Designing a nanobody against a fern Bet v I/Major latex protein

The target, a Bet v I/Major latex protein domain-containing protein from Ceratopteris richardii: MALSMTVAIELKVPAEILWETIKTPEIVPKVMPDYVAACEFIEGDGSAGSLRLMKFGPAAAHFVTFSKERIEMVDDAAQKLAYSVIEGELLNHFKSYRVFLEVAKAEDQNGCVVNWALEYEPVDPNMPPPEISKEGAVGTFKAIEAYLLASSLQG

The starting nanobody: QVQLVESGGGSVQAGGSLRLSCAASGSISSFYAMAWFRQAPGKGREGVAVIDDKKNYADAVKGRFTISQDNAKNTLYLQMNSLKPEDTAMYYCAAIPKSGGYLFFAIFSKLNYWGQGTQVTVSS

This is the structural model for those sequences.
Amino acid sequence: MALSMTVAIELKVPAEILWETIKTPEIVPKVMPDYVAACEFIEGDGSAGSLRLMKFGPAAAHFVTFSKERIEMVDDAAQKLAYSVIEGELLNHFKSYRVFLEVAKAEDQNGCVVNWALEYEPVDPNMPPPEISKEGAVGTFKAIEAYLLASSLQG
Amino acid sequence: QVQLVESGGGSVQAGGSLRLSCAASGSISSFYAMAWFRQAPGKGREGVAVIDDKKNYADAVKGRFTISQDNAKNTLYLQMNSLKPEDTAMYYCAAIPKSGGYLFFAIFSKLNYWGQGTQVTVSS
Repeated sequence: MALSMTVAIELKVPAEILWETIKTPEIVPKVMPDYVAACEFIEGDGSAGSLRLMKFGPAAAHFVTFSKERIEMVDDAAQKLAYSVIEGELLNHFKSYRVFLEVAKAEDQNGCVVNWALEYEPVDPNMPPPEISKEGAVGTFKAIEAYLLASSLQG
Repeated sequence: QVQLVESGGGSVQAGGSLRLSCAASGSISSFYAMAWFRQAPGKGREGVAVIDDKKNYADAVKGRFTISQDNAKNTLYLQMNSLKPEDTAMYYCAAIPKSGGYLFFAIFSKLNYWGQGTQVTVSS
């Protein structure tokens, strides 16, 4: 039986800019090179059915090695994306692990809100909720925000 | 509530050996993996070794370092052989949640437990 958790992440960058940025997986190693060495599509172009490979960097690389993620849905009009982890050490602890993202406009149109949701089934039914996954999502989007804000200041 | 206390650090010449210990005061959930990290002056904290279902090591220490656990004594160990000057660092014991600890945020998680560290200095 699948479990879920969610978080809303407020960012100070426009929704459309964030959306186009996160569709390009190479942003992740760019903003977090100590933790992610590479993130790229190895099958497909990023549309539904595409396969994304994440290789972990020197801060993490010898504790975890990789994650393969299947893109399940991309809706550019709604700015929604879904993927599942289909291979990697994460699945030592999860029977299923699926992420949903929506990038919504904030009330201040200079900002956005990322609505992140995780649907998961743990291998051990007594596993506590994976709050570290939520912390990871928040940290990733905040790093992307910092990168995008620094780039705009150079103009 | 849980405290981790490292010991066994010190100074040694290159080629020497040291054994670090980490004693835990209190219960650590079975959903945590135990690990060693290190931080050299002017550098970020980096993973050295972790034990959960398997033992994993940083490339720089493979074949030289061994992580182990004594459940009866609630103690984590790091055996460090063939030490090199680049192994000089403050070494930290950590407990990291298994269920998401593979993600690149393990070092930043509020859920981690950290010891205060023990200094290892390797002279040439």

Numbering runs sequentially along each chain, without an antibody scheme. The target site spans helices (Glu89 to His93, Glu131 to Thr140), strands (Phe56, Tyr97) and loops (including Met32, Tyr35, His62 to Val64, and Asp124 to Pro130). All structures and binding outcomes here are computed, and none is measured. Each step mutates the parent sequence, meaning the best nanobody so far.

Step 1. What do Phe31Leu and Gly101Leu do? In CDR1, Phe31 lies against target Asp124 and Asn126 to Pro128, while Gly101 in CDR3 grazes target Ile132.

Result: Predicted binding is much stronger, and both mutations are kept. Leu31 retains the same partners, and Leu101 brushes target His62 and Phe63. The nanobody shifts, gaining contacts with target His62, Asn92 and His93 while losing others. This reseating may explain the gain, but neither mutation can be credited alone.

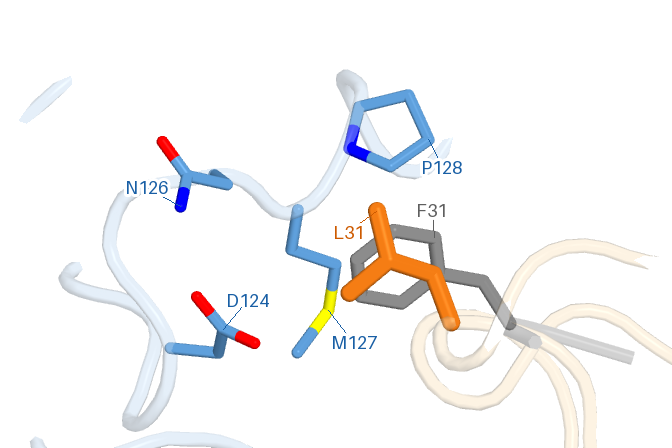
Phe31Leu beside Asp124 and Asn126 to Pro128, with the old side chain gray, the new one orange and target residues blue. Only one of the repeated predictions is pictured each time, with dashes for its possible hydrogen bonds; only those that persist from model to model count as bonds in the text.

Step 2. How do Asp53Leu and Phe104Gly fare? Asp53 in CDR2 skims target His93. Phe104 in CDR3 contacts target Met32, Tyr35 and Phe56, and its backbone hydrogen-bonds to target His62.

Result: The pair comes out ahead in the prediction and joins the parent sequence. Leu53 rests on target Asn92, Gly104 makes only glancing contacts, and binder Leu103 reaches target Tyr97. Better packing at 53 or relief of crowding at 104 could be responsible.

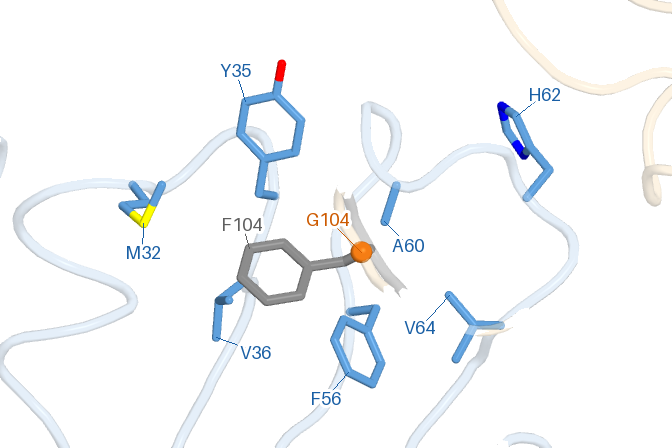
Phe104Gly among target Met32, Tyr35, Phe56 and His62.

Step 3. What follows from Val50Thr with Leu103Ile? Val50 in CDR2 meets target Phe63, and Leu103 in CDR3 meets target Leu90, Tyr97 and Ile132.

Result: Predicted affinity decreases sharply, so the parent sequence stays. Thr50 still meets Phe63, but brings a hydroxyl to a nonpolar contact. Ile103 trades Leu90 and Tyr97 for target Ser133, perhaps because it branches closer to the backbone.

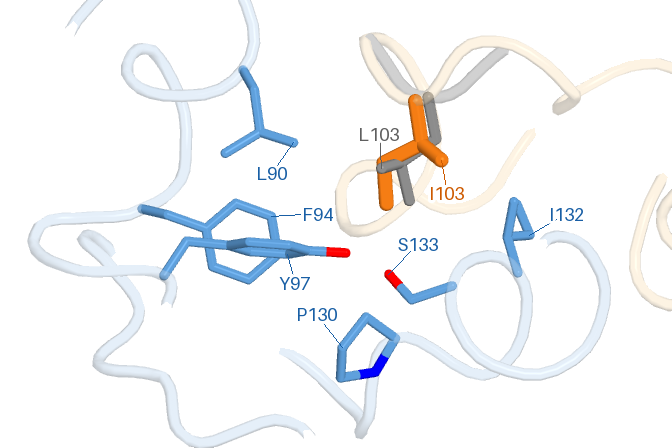
Leu103Ile near target Leu90, Tyr97, Ile132 and Ser133.

Step 4. What about Leu53Asn and Phe105Leu? Leu53 touches target Asn92, while Phe105 in CDR3 sits among target Met32, Tyr35, Ile132 and Gly136.

Result: This variant is predicted to bind far worse and is dropped. It cannot be placed reliably on the target. Both mutations reduce nonpolar surface, a possible but unconfirmed cause.

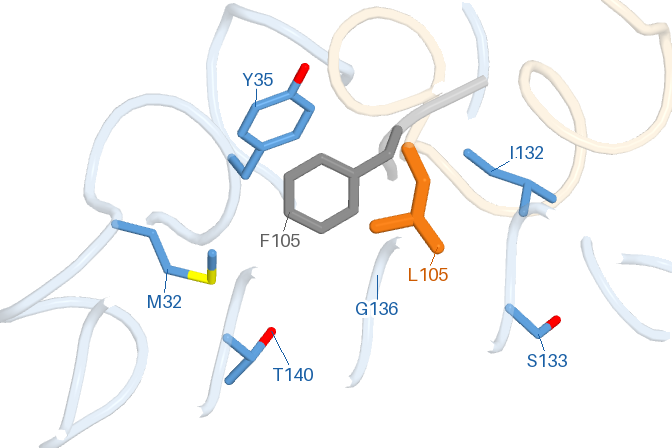
Phe105Leu with target Met32, Tyr35, Ile132 and Gly136.

Step 5. What does Val50Leu do alone? Val50 sits against the ring of target Phe63.

Result: Predicted binding is weaker, and valine stays. Leu50 keeps that contact, but binder Ala35 loses Phe63, Leu103 loses target Tyr97, and Ser99 loses its hydrogen bond to the target Pro128 backbone. The longer side chain probably nudges the interface apart.

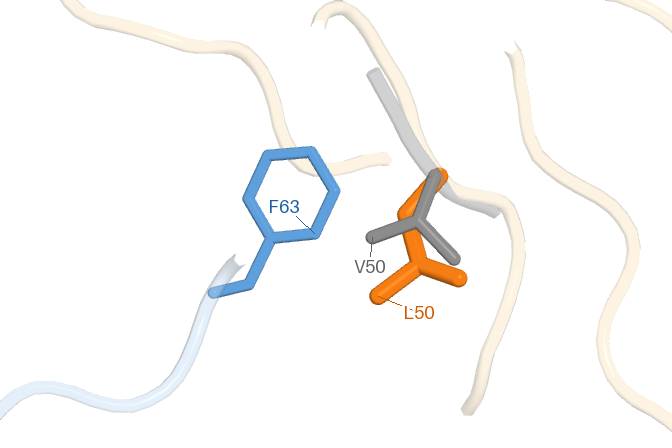
Val50Leu next to target Phe63.

Step 6. How does Tyr102Phe fare with Leu103Ile? Tyr102 in CDR3 touches target Phe63, Val64, Glu89, Asn92 and His93, and Leu103 touches target Leu90, Tyr97 and Ile132.

Result: The pair falls far behind in the prediction and is discarded. Phe102, lacking the hydroxyl, loses Val64, and Ile103 again gives up Leu90 and Tyr97. That recurring loss casts suspicion on Ile103, though it is not tested alone.

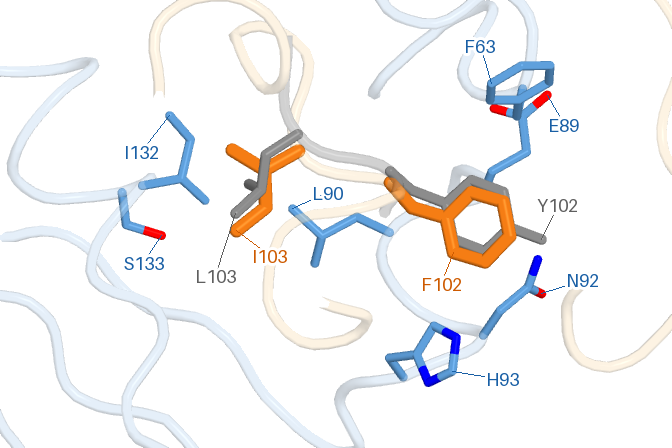
Tyr102Phe and Leu103Ile near target Phe63, Glu89, Leu90, His93 and Ile132.

Step 7. And Val50Ile? Isoleucine adds a carbon to the valine facing target Phe63.

Result: Predicted affinity decreases steeply, leaving the parent sequence unchanged. Ile50 touches Phe63, yet the same contacts vanish as with Leu50. Space here seems tight, although the contacts do not explain why isoleucine costs more.

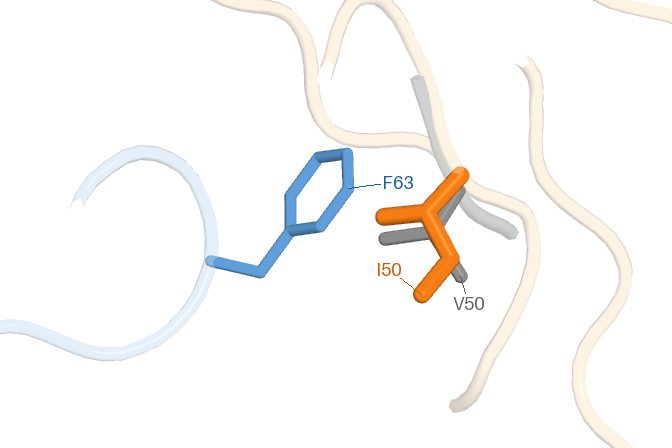
Val50Ile beside target Phe63.

Step 8. What does Gly104Ala change? Gly104 lies lightly against target Tyr35, Phe56, Ala59 and Ala60.

Result: The nanobody is predicted to bind better, and Ala104 is carried forward. Its methyl group settles against Phe56, probably filling a small gap, and alanine may also steady the loop.

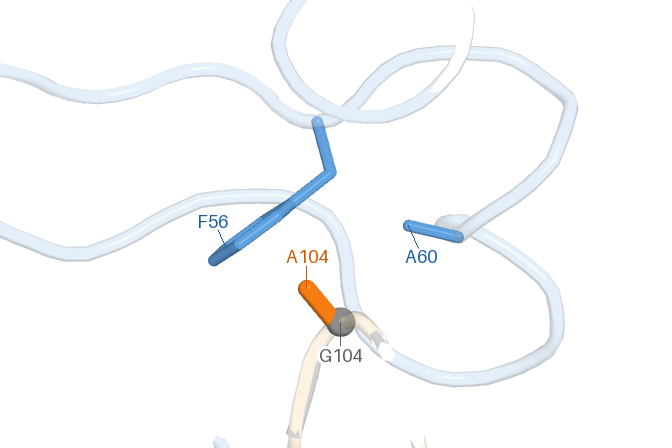
Gly104Ala with target Phe56 and Ala60.

Step 9. What comes of Leu53Trp and Lys98His? Leu53 now contacts target Asn92 and His93, and Lys98 in CDR3 spans target His93 and Met127.

Result: Predicted binding is much weaker, so neither is kept. Trp53 finds no new partner, His98 loses Met127, and binder Leu31 loses target Asp124 and Met127. Tryptophan's bulk or histidine's shorter reach may loosen the hold on that loop.

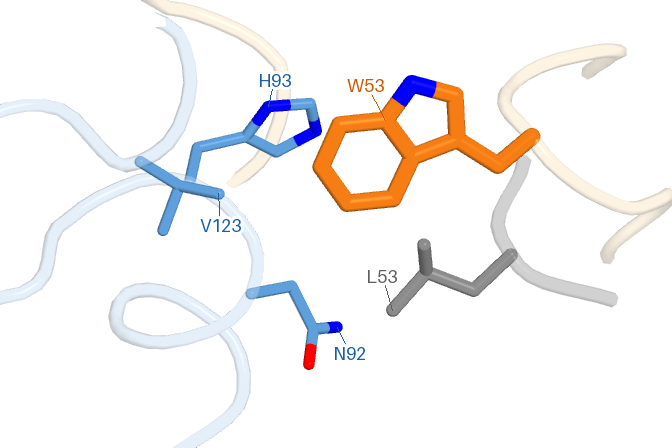
Leu53Trp near target Asn92, His93 and Val123.

Step 10. How do Tyr102Val and Leu111Val perform? Tyr102 contacts target Phe63, Val64, Glu89, Leu90, Asn92 and His93, while Leu111 in CDR3 leans on target Glu131.

Result: The variant comes out well behind in the prediction and is set aside. No dependable arrangement of the complex emerges. Valine is probably too short to cover tyrosine's patch, though Val111 may contribute.

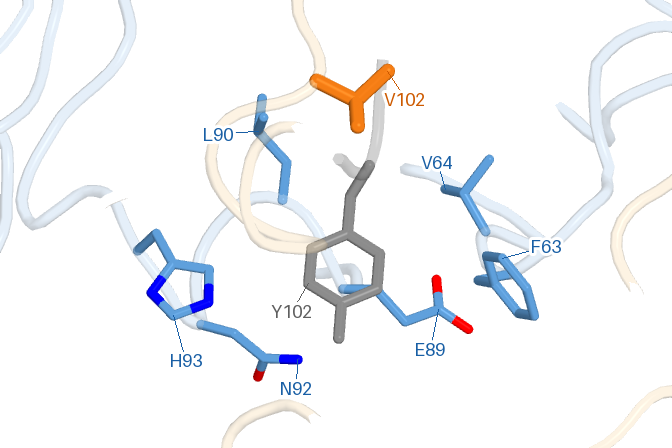
Tyr102Val laid onto the earlier design's pose, among target Phe63, Val64, Glu89 and His93.

Step 11. What happens with Ser99Asp and Ile107Leu, both in CDR3? Ser99 touches target Phe94 and Met127 and hydrogen-bonds to the target Pro128 backbone. Ile107 rests on target His62.

Result: Predicted affinity decreases greatly, and the parent sequence stands. Asp99 adds target Pro130 but loses the hydrogen bond, plausibly because a carboxylate cannot donate one to a backbone carbonyl. Leu107 only skims target Ala59, and framework residues Phe37 and Gly47 lose His62.

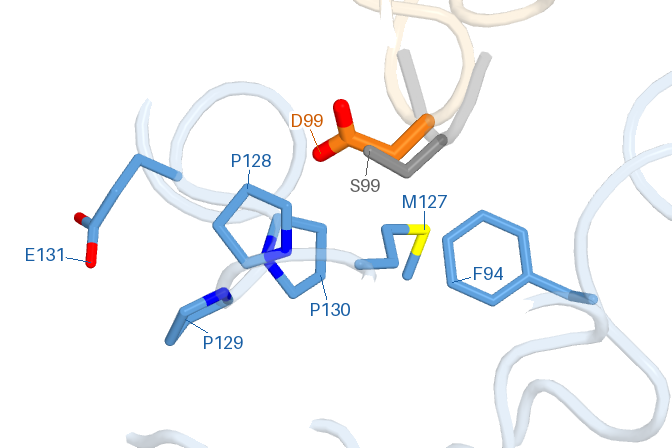
Ser99Asp beside target Phe94, Met127, Pro128 and Pro130.

Step 12. What is the effect of Tyr102Lys and Phe108Trp? Tyr102 bridges the target's Phe63 loop and Glu89 helix, and Phe108 in CDR3 meets target Tyr35.

Result: The pair is predicted to bind much worse and is not adopted. Its placement is uncertain. Lysine could in principle pair with Glu89, but it lacks tyrosine's flat face, and tryptophan may crowd Tyr35.

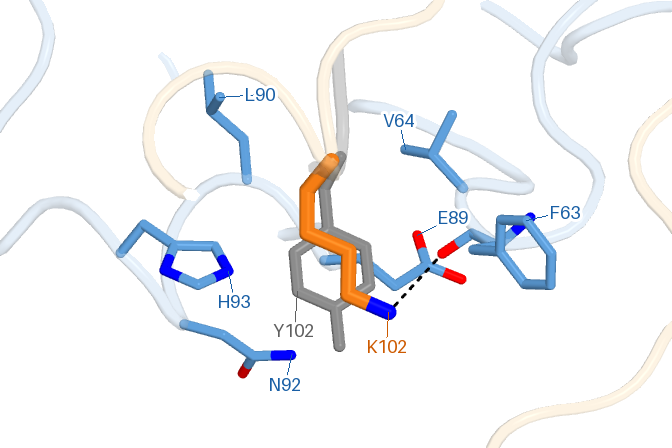
Tyr102Lys among target Phe63, Glu89, Asn92 and His93.

Step 13. Where do Val50Tyr and Leu111His lead? Val50 faces target Phe63, and Leu111 faces target Glu131.

Result: Predicted binding is far weaker, and both are dropped. The model settles on no trustworthy complex. Crowding by Tyr50 would fit the earlier steps, but the role of His111 is unresolved.

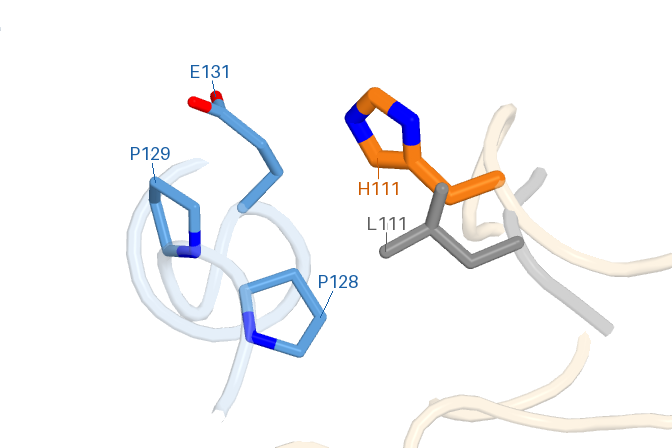
Leu111His near target Pro128, Pro129 and Glu131.

Step 14. How about Leu31Met with Ser99Tyr? Leu31 lines target Asp124 and Asn126 to Pro128. Ser99 touches target Phe94 and Met127 and hydrogen-bonds to target Pro128.

Result: This design lands far behind in the prediction, so the parent sequence remains. Met31 loses Asn126. Tyr99 reaches target Pro130 and Ile132 but gives up Phe94 and the hydrogen bond. The nanobody shifts, perhaps to accommodate the ring.

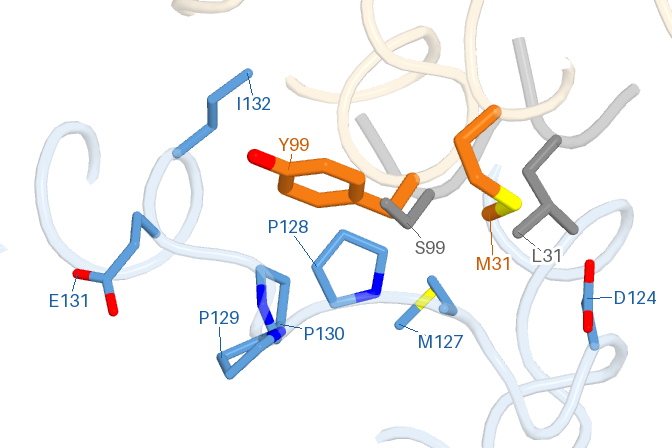
Ser99Tyr and Leu31Met along target Asp124 and Met127 to Ile132.

Step 15. What do Asp52Gly and Lys110Arg bring? Asp52 in CDR2 hydrogen-bonds to target His93, while Lys110 in CDR3 grazes target Glu131 and Glu135.

Result: Predicted affinity decreases by a wide margin, and neither is retained. Arg110 forms a salt bridge with Glu135, but Gly52 has no lasting target contact, and binder Leu31 and Phe37 lose contacts too. The new charge pair apparently cannot offset these losses.

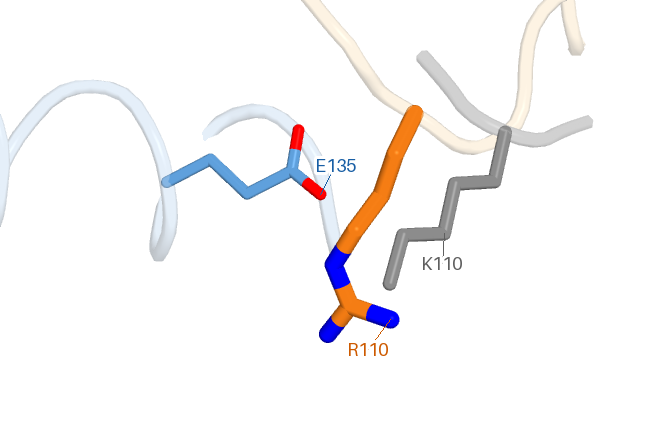
Lys110Arg beside target Glu135.

The best design comes from step 8 and carries Phe31Leu, Asp53Leu, Gly101Leu and Phe104Ala. Its interface is modelled with confidence, and it is predicted to bind much better than the starting nanobody.

Its sequence: QVQLVESGGGSVQAGGSLRLSCAASGSISSLYAMAWFRQAPGKGREGVAVIDLKKNYADAVKGRFTISQDNAKNTLYLQMNSLKPEDTAMYYCAAIPKSGLYLAFAIFSKLNYWGQGTQVTVSS

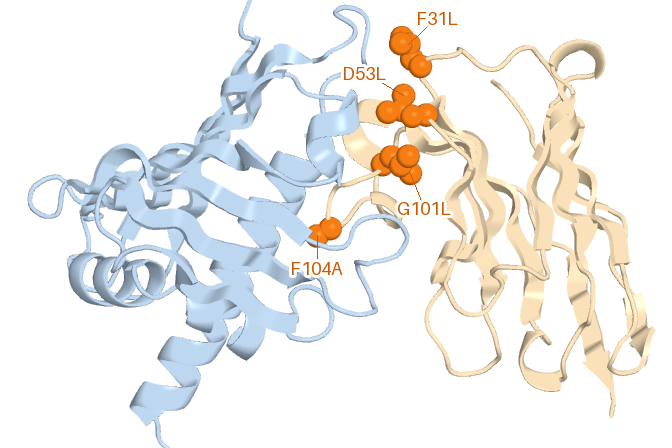
The final complex, with the target pale blue, the binder pale orange and side chains that differ from the start as orange spheres.

The predictions favor a closely fitted, largely nonpolar CDR3: Tyr102 across target Phe63 and the Glu89 helix, Leu103 reaching target Leu90 and Tyr97, and Phe105 and Phe108 against target Tyr35. Leucines at 31 and 53 cover the target's Met127 loop and Asn92, with Leu101 also retained. Hydrogen bonds come from Asp52 to target His93 and from the small Ser99 to the target Pro128 backbone.

Single mutations give the clearest predicted preferences: alanine over glycine at 104, facing target Phe56, and valine over leucine or isoleucine at 50, facing target Phe63. Paired mutations argue more tentatively against replacing Tyr102, putting isoleucine at 103, adding charge or bulk at 99, or giving up Asp52 while adding a salt bridge elsewhere.